# A helical minibinder at the tryptophan site of SMI1

A tryptophan sat in a loop on the target, the cell wall assembly regulator SMI1 from Pigmentiphaga litoralis. It belonged to a site made of several loops, nearby strands and a helix bearing both charged and nonpolar side chains. A 65-residue minibinder was modelled against this surface. All structures described here were computer-generated, and all effects on binding were predicted from them, not measured.

Target sequence: MRLDDLTPRGARRPDDTARLIDAWQRIEQWYDATDPPLDPGFRPPVSVAGLSMLVQQLGGLVPESVETLLRRHDGGADGRYPLPMRATEPTCWRMLSAAEIGAEVQRLSEVARSLLSVVPVRAEGPVAAVWWDYAWIPLCECGTGDLVCIDQAPPPGGTVGQLLLYAHDAPERRTLYPGLADWIAEAAGDLMAGRYRHERGVGLWPAGGLS

Starting binder sequence: MKRRFIRRDLEMLAAIAWYMYEEGLADSSVAREVYDEIDSFDDDDDDDIDKLFDKIVKIIKELAK

In silico complex, binder last:
């Protein structure tokens, strides 16, 4: 048995937990400063039981970045999409709770087992050309069924922990960012720079004229 | 008893069948059959989602070659 058969094929990167926390705090500060207030819907920290259940559901491995965010907020409130992403504008994202991540993994594993592998899938960037991969961890949703996932076993040229877009109704998969901290830092910087407007009852959208 | 699938998964299968037709991997009758099955599905019979999902997957698999 080759060691490569049991390990991720993509490159590893240094841990970015400190950068992720810093960027997340900046997002929190931005929302705290909104006037009139816009509630981003961040939930309380995950319970010990909730995190333990997720660890069990993911086969013992929860990425440090995911654990860190869950320990800060166990996802966000339904119907609130506080996280902008330049790569998917105007779509904004909600982090899933530990329970929701586990439920999505269970459901998507059933989908994958049901032979959607016969569908040709187009990959943009170093991501597996499959409908679903057991090495993907769903992290964020946007209300359509599309997901931002963390890729724990990318093909050569990718980075372990990279983000990808799972399109629920199309056979297309593309990479988004080299890691979660890269996205969250971009989102924080874009909010601080005034790239997005907010309006009570509507949420975020690009400000147009971004200047 | 727990359901394996949700209505969005049925919509996913319809999109897949249509995509296979557009790519020349299935004829239009497959996409139409899948659409008709989903369109006639009664939301009040939620216990049947898994059965319909499995039925549509069989349609796709048998006609994918």
């Amino acid at each position: 048995m080759r060691l490569d058969d049991l390990t991720p094929r993509g490159a590893r990167r240094p841990d970015d937990t400190a950068r992720l926390i810093d960027a997340w705090q900046r997002i929190e500060q931005w929302y705290d400063a909104t006037d009139p207030p816009l509630d981003p819907g961040f939930r309380p920290p995950v319970s010990v039981a909730g995190l333990s259940m997720l660890v069990q559901q993911l086969g013992g491995l929860v990425p440090e970045s995911v654990e860190t965010l869950l320990r800060r907020h166990d996802g966000g409130a339904d119907g609130r999409y506080p996280l902008p992403m330049r790569a998917t504008e105007p779509t904004c994202w909600r982090m899933l709770s530990a329970a929701e991540i586990g439920a999505e993994v269970q459901r998507l594993s059933e989908v994958a087992r049901s032979l959607l592998s016969v569908v040709p899938v187009r990959a943009e960037g170093p991501v597996a050309a499959v409908w679903w991969d057991y090495a993907w961890i769903p992290l964020c949703e946007c209300g359509t069924g599309d997901l931002v996932c963390i890729d724990q076993a990318p093909p050569p040229g990718g980075t372990v922990g990279q983000l990808l877009l799972y399109a629920h109704d199309a056979p297309e998969r593309r990479t988004l960012y080299p890691g979660l901290a890269d996205w969250i830092a971009e989102a924080a910087g874009d909010l601080m720079a005034g790239r997005y407007r907010h309006e009570r009852g509507v949420g975020l959208w690009p400000a147009g004229g971004l200047s | 008893m727990k359901r394996r699938f949700i209505r969005r998964d049925l919509e996913m299968l319809a999109a897949i069948a249509w995509y296979m037709y557009e790519e020349g991997l299935a004829d239009s009758s497959v996409a139409r059959e899948v659409y008709d099955e989903i369109d006639s599905f009664d939301d009040d019979d939620d216990d049947d989602i898994d059965k319909l999902f499995d039925k549509i997957v069989k349609i796709i698999k048998e006609l994918a070659k």

Every change was made in the binder, and residues numbered above 65 belong to the target. Each mutant was built from the best design so far and compared with it.

## The first helix and its polar contacts

The first mutant had leucine in place of Phe5, lysine in place of Arg8, glutamate in place of Asp9 and asparagine in place of Glu23. The predicted effect was strongly unfavorable for binding. Originally, Phe5 rested on the target's Glu110 and Val111, Arg8 hydrogen-bonded to the backbone of Gly143 and Thr144, and Asp9 and Glu23 formed salt bridges with Arg107 and Arg122, respectively. The mutant could not be placed reliably, and no single change could be blamed.

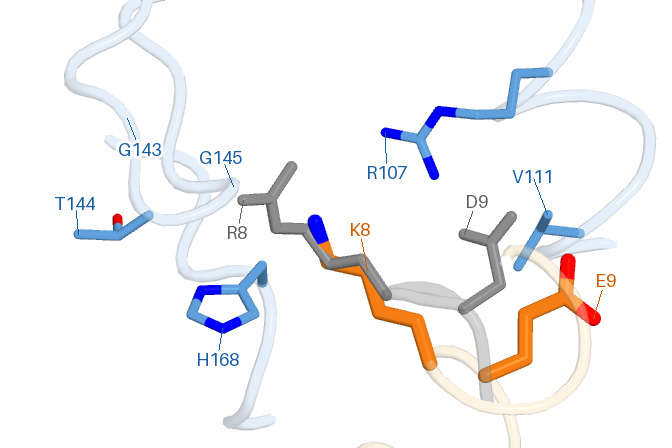
Lysine in place of Arg8 and glutamate in place of Asp9, with old side chains gray, new ones orange and target residues, including Arg107, Gly143 and Thr144, blue. The close-ups each come from a single predicted structure, whose polar contacts are dashed; the description keeps to bonds found in a majority of the models.

With tyrosine in place of Arg8, predicted affinity rose. The tyrosine kept the hydrogen bond to the target's Gly143 backbone and still lay against Thr144, Gly145 and His168, although the bond to Thr144 was lost. The binder's Glu11 also gained a hydrogen bond to His168. A rigid ring may have suited this glycine-containing loop better than a flexible chain. Tyr8 was carried forward.

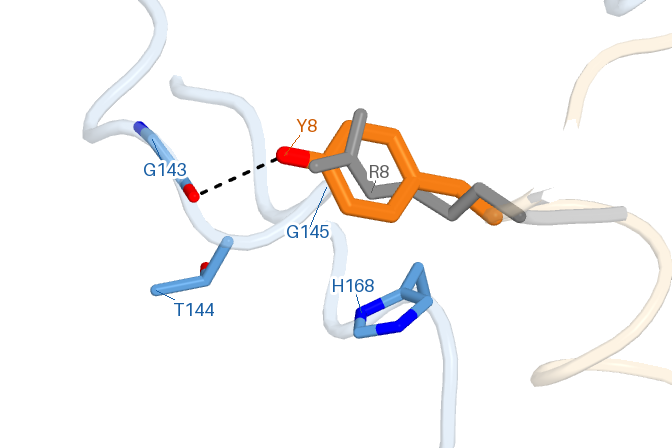
Tyrosine in place of Arg8, beside the target's Gly143, Thr144, Gly145 and His168.

Against this new baseline, phenylalanine in place of Tyr19 left predicted affinity about the same. Removing the hydroxyl cost hydrogen bonds to the target's Arg122 and Pro120 backbone, and contact with Val119 also went, but the ring stayed on Pro120 and Pro171. Ring packing apparently mattered more than those bonds. Like all neutral changes, this one was not kept.

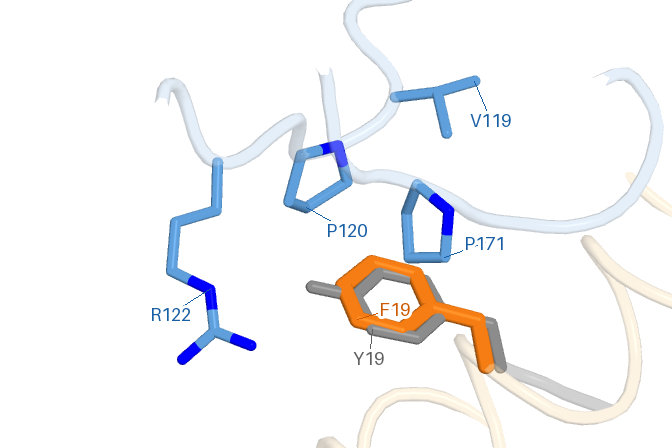
Phenylalanine in place of Tyr19, with the target's Val119, Pro120, Arg122 and Pro171.

Combining glutamate in place of Asp9, leucine in place of Ala15, tryptophan in place of Tyr19 and arginine in place of Lys61 seemed to hurt modelled binding badly. Ala15 had sat against the target's Asp169, and Lys61 had hydrogen-bonded to the Ser114 backbone. Every replacement was larger, so crowding was plausible, but there was no trustworthy pose in which to check.

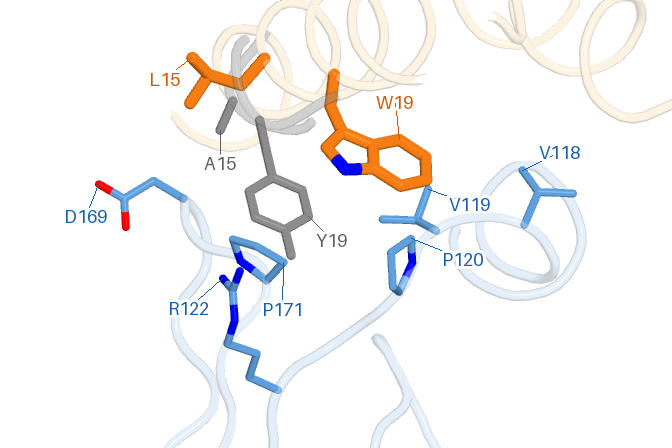
Tryptophan in place of Tyr19 and leucine in place of Ala15, near the target's Pro120, Asp169 and Pro171.

The next mutant carried tyrosine in place of Phe5, phenylalanine in place of Asp9, arginine in place of Leu13 and phenylalanine in place of Tyr19. Its computed effect on binding was strongly unfavorable. It removed the charge that had paired with the target's Arg107 and added one where Leu13 had grazed the nonpolar Leu115. Either might have been costly, but the pose was too uncertain to tell.

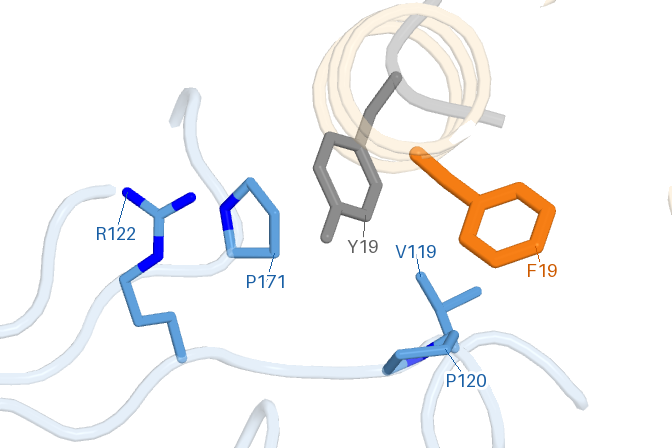
Phenylalanine in place of Tyr19, near the target's Val119, Pro120, Arg122 and Pro171.

## The binder's loops and the start of the first helix

With glutamate in place of Phe5, predicted affinity fell sharply. The ring's packing on the target's Glu110 and Val111 gave way to a negative charge near the similarly charged Glu104. The binder's Arg4 left Glu110 for a salt bridge with Asp78, and Ile6 lost touch with Arg107. Phe5 appeared to hold its neighbors against the target helix.

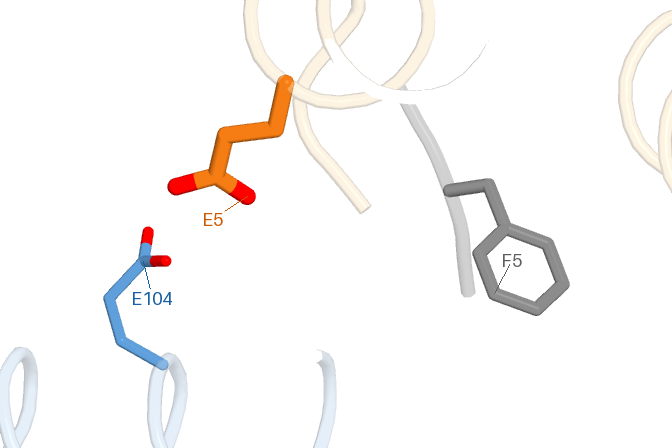
Glutamate in place of Phe5 near the target's Glu104, with the old binder laid onto the new pose.

Relative to the best design so far, glutamine in place of both Phe5 and Ile6, leucine in place of Val57 and valine in place of Ala64 greatly lowered predicted affinity. Gln5 lay against the target's Arg107, Gln6 found no lasting partner, and Arg4 again left Glu110. Leu57 added contact with Leu115, while Val64 remained on Val118. The repeated loop rearrangement pointed to the missing ring, although this mutant did not isolate it.

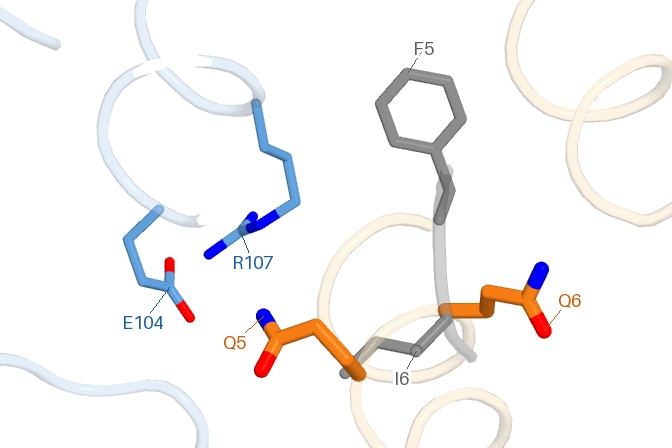
Glutamine in place of Phe5 and Ile6 near the target's Glu104 and Arg107, with the old binder laid onto the new pose.

Lysine in place of Leu25 seemed to do little to modelled binding. The leucine, in the loop after the first helix, had rested on the target's Pro120, whereas the lysine only brushed Val118. The binder's Ile60 gained contact with Val118, and Arg4 lost its packing on Glu110. Leu25's contact was apparently dispensable or compensated.

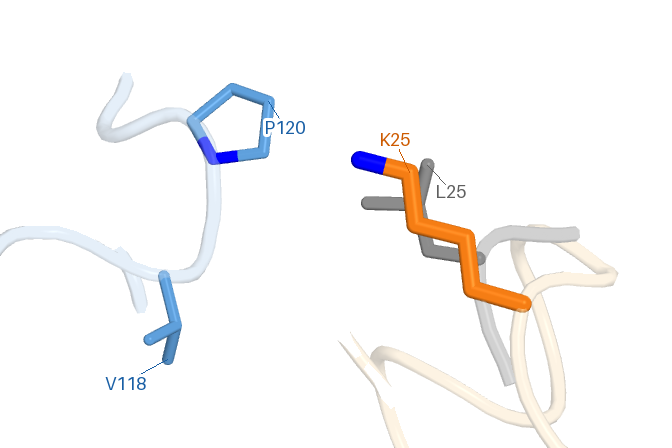
Lysine in place of Leu25, with the target's Val118 and Pro120.

Valine in place of Arg7 was predicted to be neutral for binding. Neither side chain engaged the target consistently, which probably explained why so different a residue was tolerated in the first helix.

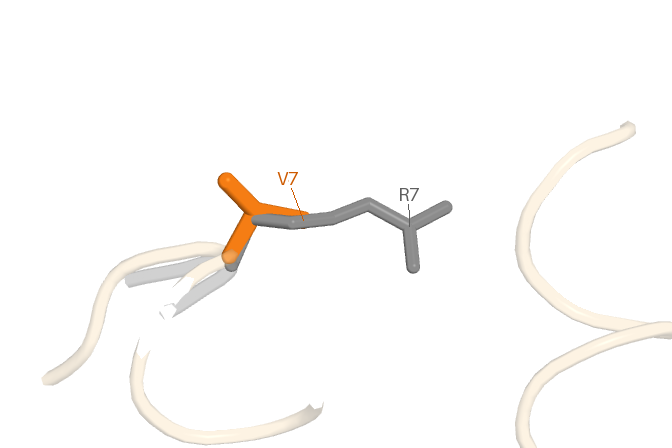
Valine in place of Arg7, with no target residue close enough to be drawn.

## The helices facing Trp131 and its neighbors

With tryptophan in place of Ile16, glutamate in place of Tyr19, methionine in place of Leu25 and threonine in place of Val57, predicted affinity fell. Trp16 kept contact with the target's Leu115, Val119 and Trp131 and reached Leu116, while Glu19 formed a salt bridge with Arg122. However, both Glu19 and Met25 were off Pro120, and Thr57 scarcely reached Ser114. The new interactions may not have repaid the lost packing.

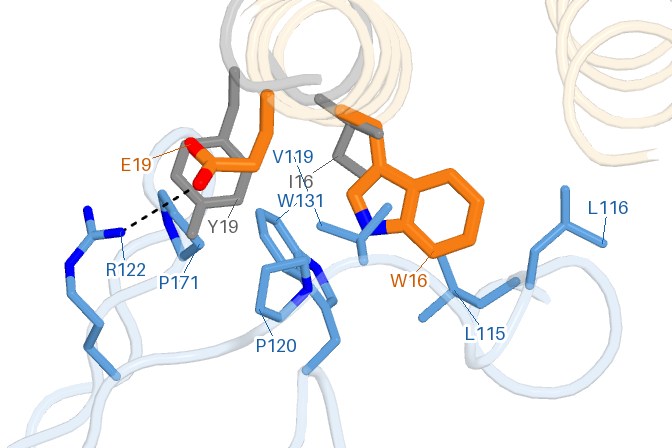
Tryptophan in place of Ile16 and glutamate in place of Tyr19, near the target's Leu115, Val119, Arg122 and Trp131.

Compared with the best design so far, isoleucine in place of Met12 lowered predicted affinity. It kept contact with the target's Val111 and Trp131 and exchanged Leu115 for His168, while the binder's Asp9 and Phe53 gained contact with Val111. These contacts did not clearly explain the loss. Isoleucine branches next to the backbone and may have fitted awkwardly here.

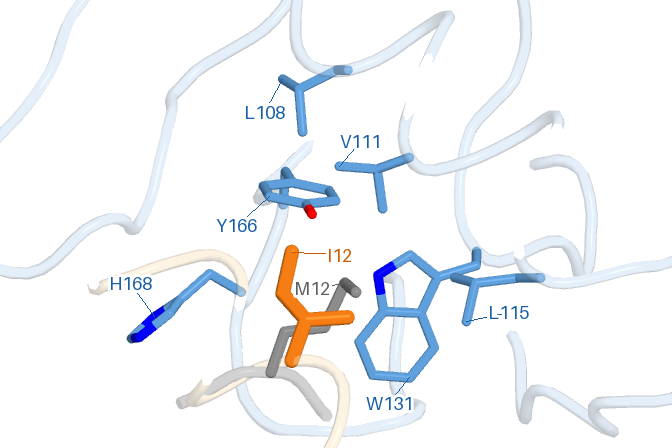
Isoleucine in place of Met12, among the target's Val111, Leu115, Trp131 and His168.

## Along the target helix and its adjoining loops

Serine in place of Phe5 seemed to hurt predicted binding severely. It hydrogen-bonded to the target's Glu104 and touched Arg107, but the packing on Glu110 and Val111 was gone. The binder's Arg4 left Glu110 and approached the like-charged Arg94, and Ile6 left Arg107. Since serine is uncharged, loss of the ring offered a better common explanation for the position 5 results than repulsion from Glu104.

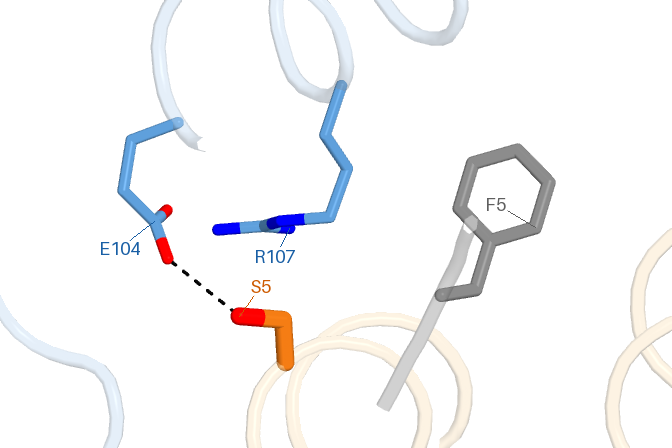
Serine in place of Phe5 near the target's Glu104 and Arg107, with the old binder laid onto the new pose.

Together, alanine in place of Met12, valine in place of Ile16, phenylalanine in place of Tyr19 and lysine in place of Leu25 were about neutral for computed binding. Ala12 and Val16 both lost the target's Leu115 but still touched Trp131. Phe19 retained Pro171, and Lys25 had no stable contact. Asp9 and Phe53 picked up Val111, perhaps compensating. In this combination, position 12 did not seem to need bulk.

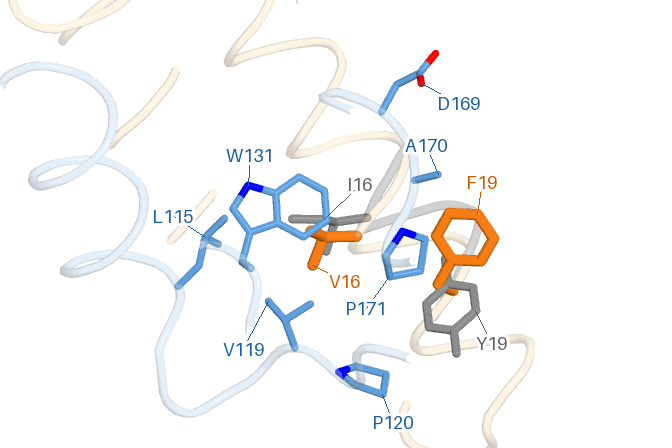
Phenylalanine in place of Tyr19 and valine in place of Ile16, near the target's Val119, Trp131 and Pro171.

With proline in place of Phe53, predicted affinity dropped. This position in the third helix lost its contact with the target's Ser114, the binder shifted, and both Arg4 and Phe5 came off Glu110. New salt bridges from Arg4 to Asp78 and Glu141 came with an approach to Arg94. Proline lacks the backbone hydrogen that helices use for bonding, so distortion may have added to the loss of the ring.

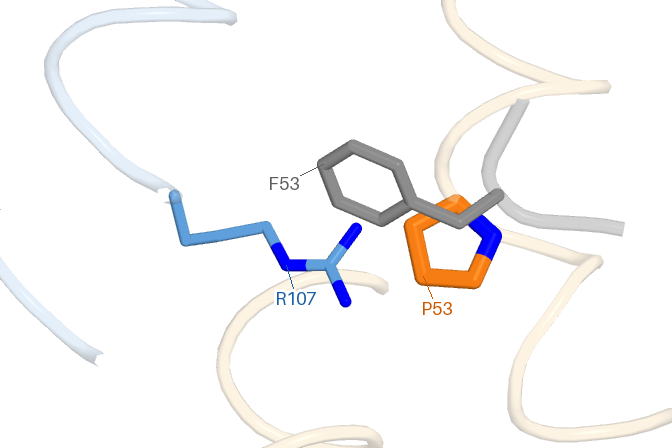
Proline in place of Phe53, with the target's Arg107 and the old binder laid onto the new pose.

Against the best design so far, serine in place of both Ile6 and Met12, alanine in place of Val57 and asparagine in place of Leu63 raised predicted affinity. Ser12 still touched the target's Trp131 and added a hydrogen bond to the His168 backbone, while Asp9 and Phe53 gained contact with Val111. Ser6 only skimmed Arg107, Ala57 only skimmed Leu115, and position 63 remained without a regular partner. The new bond was a plausible contributor, since neither isoleucine nor alanine had made it, but no change was tested alone. All four were carried forward.

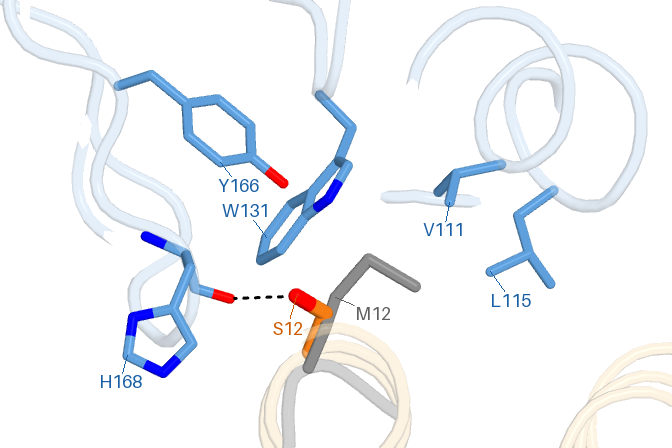
Serine in place of Met12, among the target's Val111, Leu115, Trp131, Tyr166 and His168.

Phenylalanine in place of Tyr8, tryptophan in place of Ser12, valine in place of Ile16 and glutamine in place of Phe53 together seemed to hurt modelled binding greatly. They removed the hydroxyls at positions that had bonded to the target's Gly143 and His168 backbones, along with the ring on Val111 and Ser114. Trp12 may also have been too large, but without a reliable pose the cause stayed open.

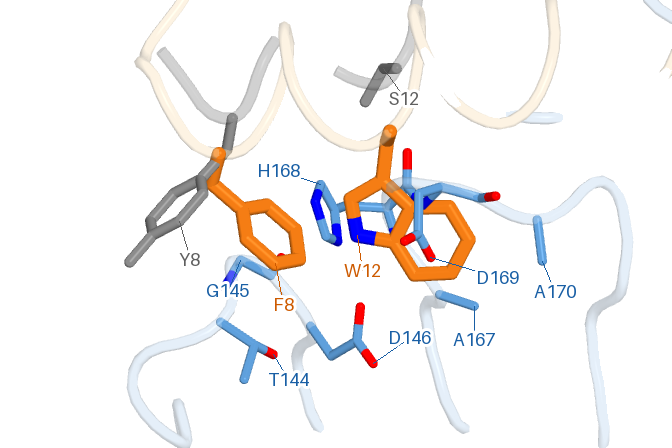
Tryptophan in place of Ser12 and phenylalanine in place of Tyr8 near the target's Thr144, Gly145 and His168, with the mutant laid onto the earlier design's pose.

Another mutant combined valine in place of Ile16, phenylalanine in place of Tyr19, glutamine in place of Glu23 and lysine in place of Leu25. Its predicted effect on binding was about neutral. Val16 retained the target's Val119 and Trp131, while Phe19 left Pro120 to lie against Trp131, Asp169, Ala170 and Pro171. Gln23 traded the Arg122 salt bridge for contact with Pro120, which Lys25 no longer held. This end of the interface seemed able to repack at little cost.

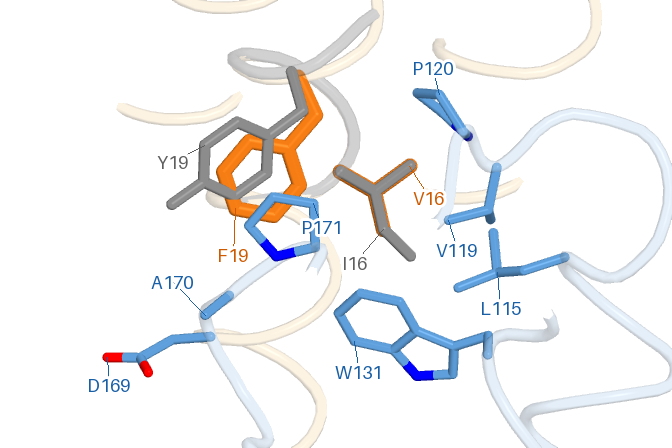
Phenylalanine in place of Tyr19 and valine in place of Ile16, with the target's Val119, Trp131, Asp169 and Pro171.

## The whole interface

The best design overall had serine in place of Ile6 and Met12, tyrosine in place of Arg8, alanine in place of Val57 and asparagine in place of Leu63. Its predicted binding was far better than that of the starting design, and its interface was modelled with confidence.

Final binder sequence: MKRRFSRYDLESLAAIAWYMYEEGLADSSVAREVYDEIDSFDDDDDDDIDKLFDKIAKIIKENAK

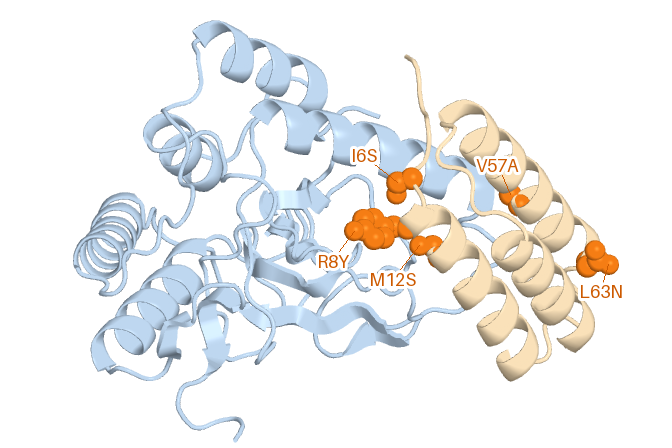
The whole final complex, with the target pale blue, the binder pale orange and side chains that differ from the start shown as orange spheres.

The predictions favored a binder that met the target helix with phenylalanine at position 5, flanked by Arg4 paired with Glu110 and Asp9 paired with Arg107, and supported by Phe53 on Val111 and Ser114. Neither salt bridge was tested by a single change at its own position. Against the target's loops, they favored tyrosine at position 8 and, within a group of changes, a small hydrogen-bonding residue at position 12. A medium-sized nonpolar side chain at position 16 suited Val119 and Trp131, and either tyrosine or phenylalanine at position 19 suited Pro171. Positions 7 and 25 tolerated the replacements tried.

The predictions disfavored polar or acidic residues in place of Phe5, isoleucine at position 12 and proline at position 53. Much bulkier residues at positions 12, 15, 16 and 19 also looked worth avoiding, although they appeared only alongside other changes.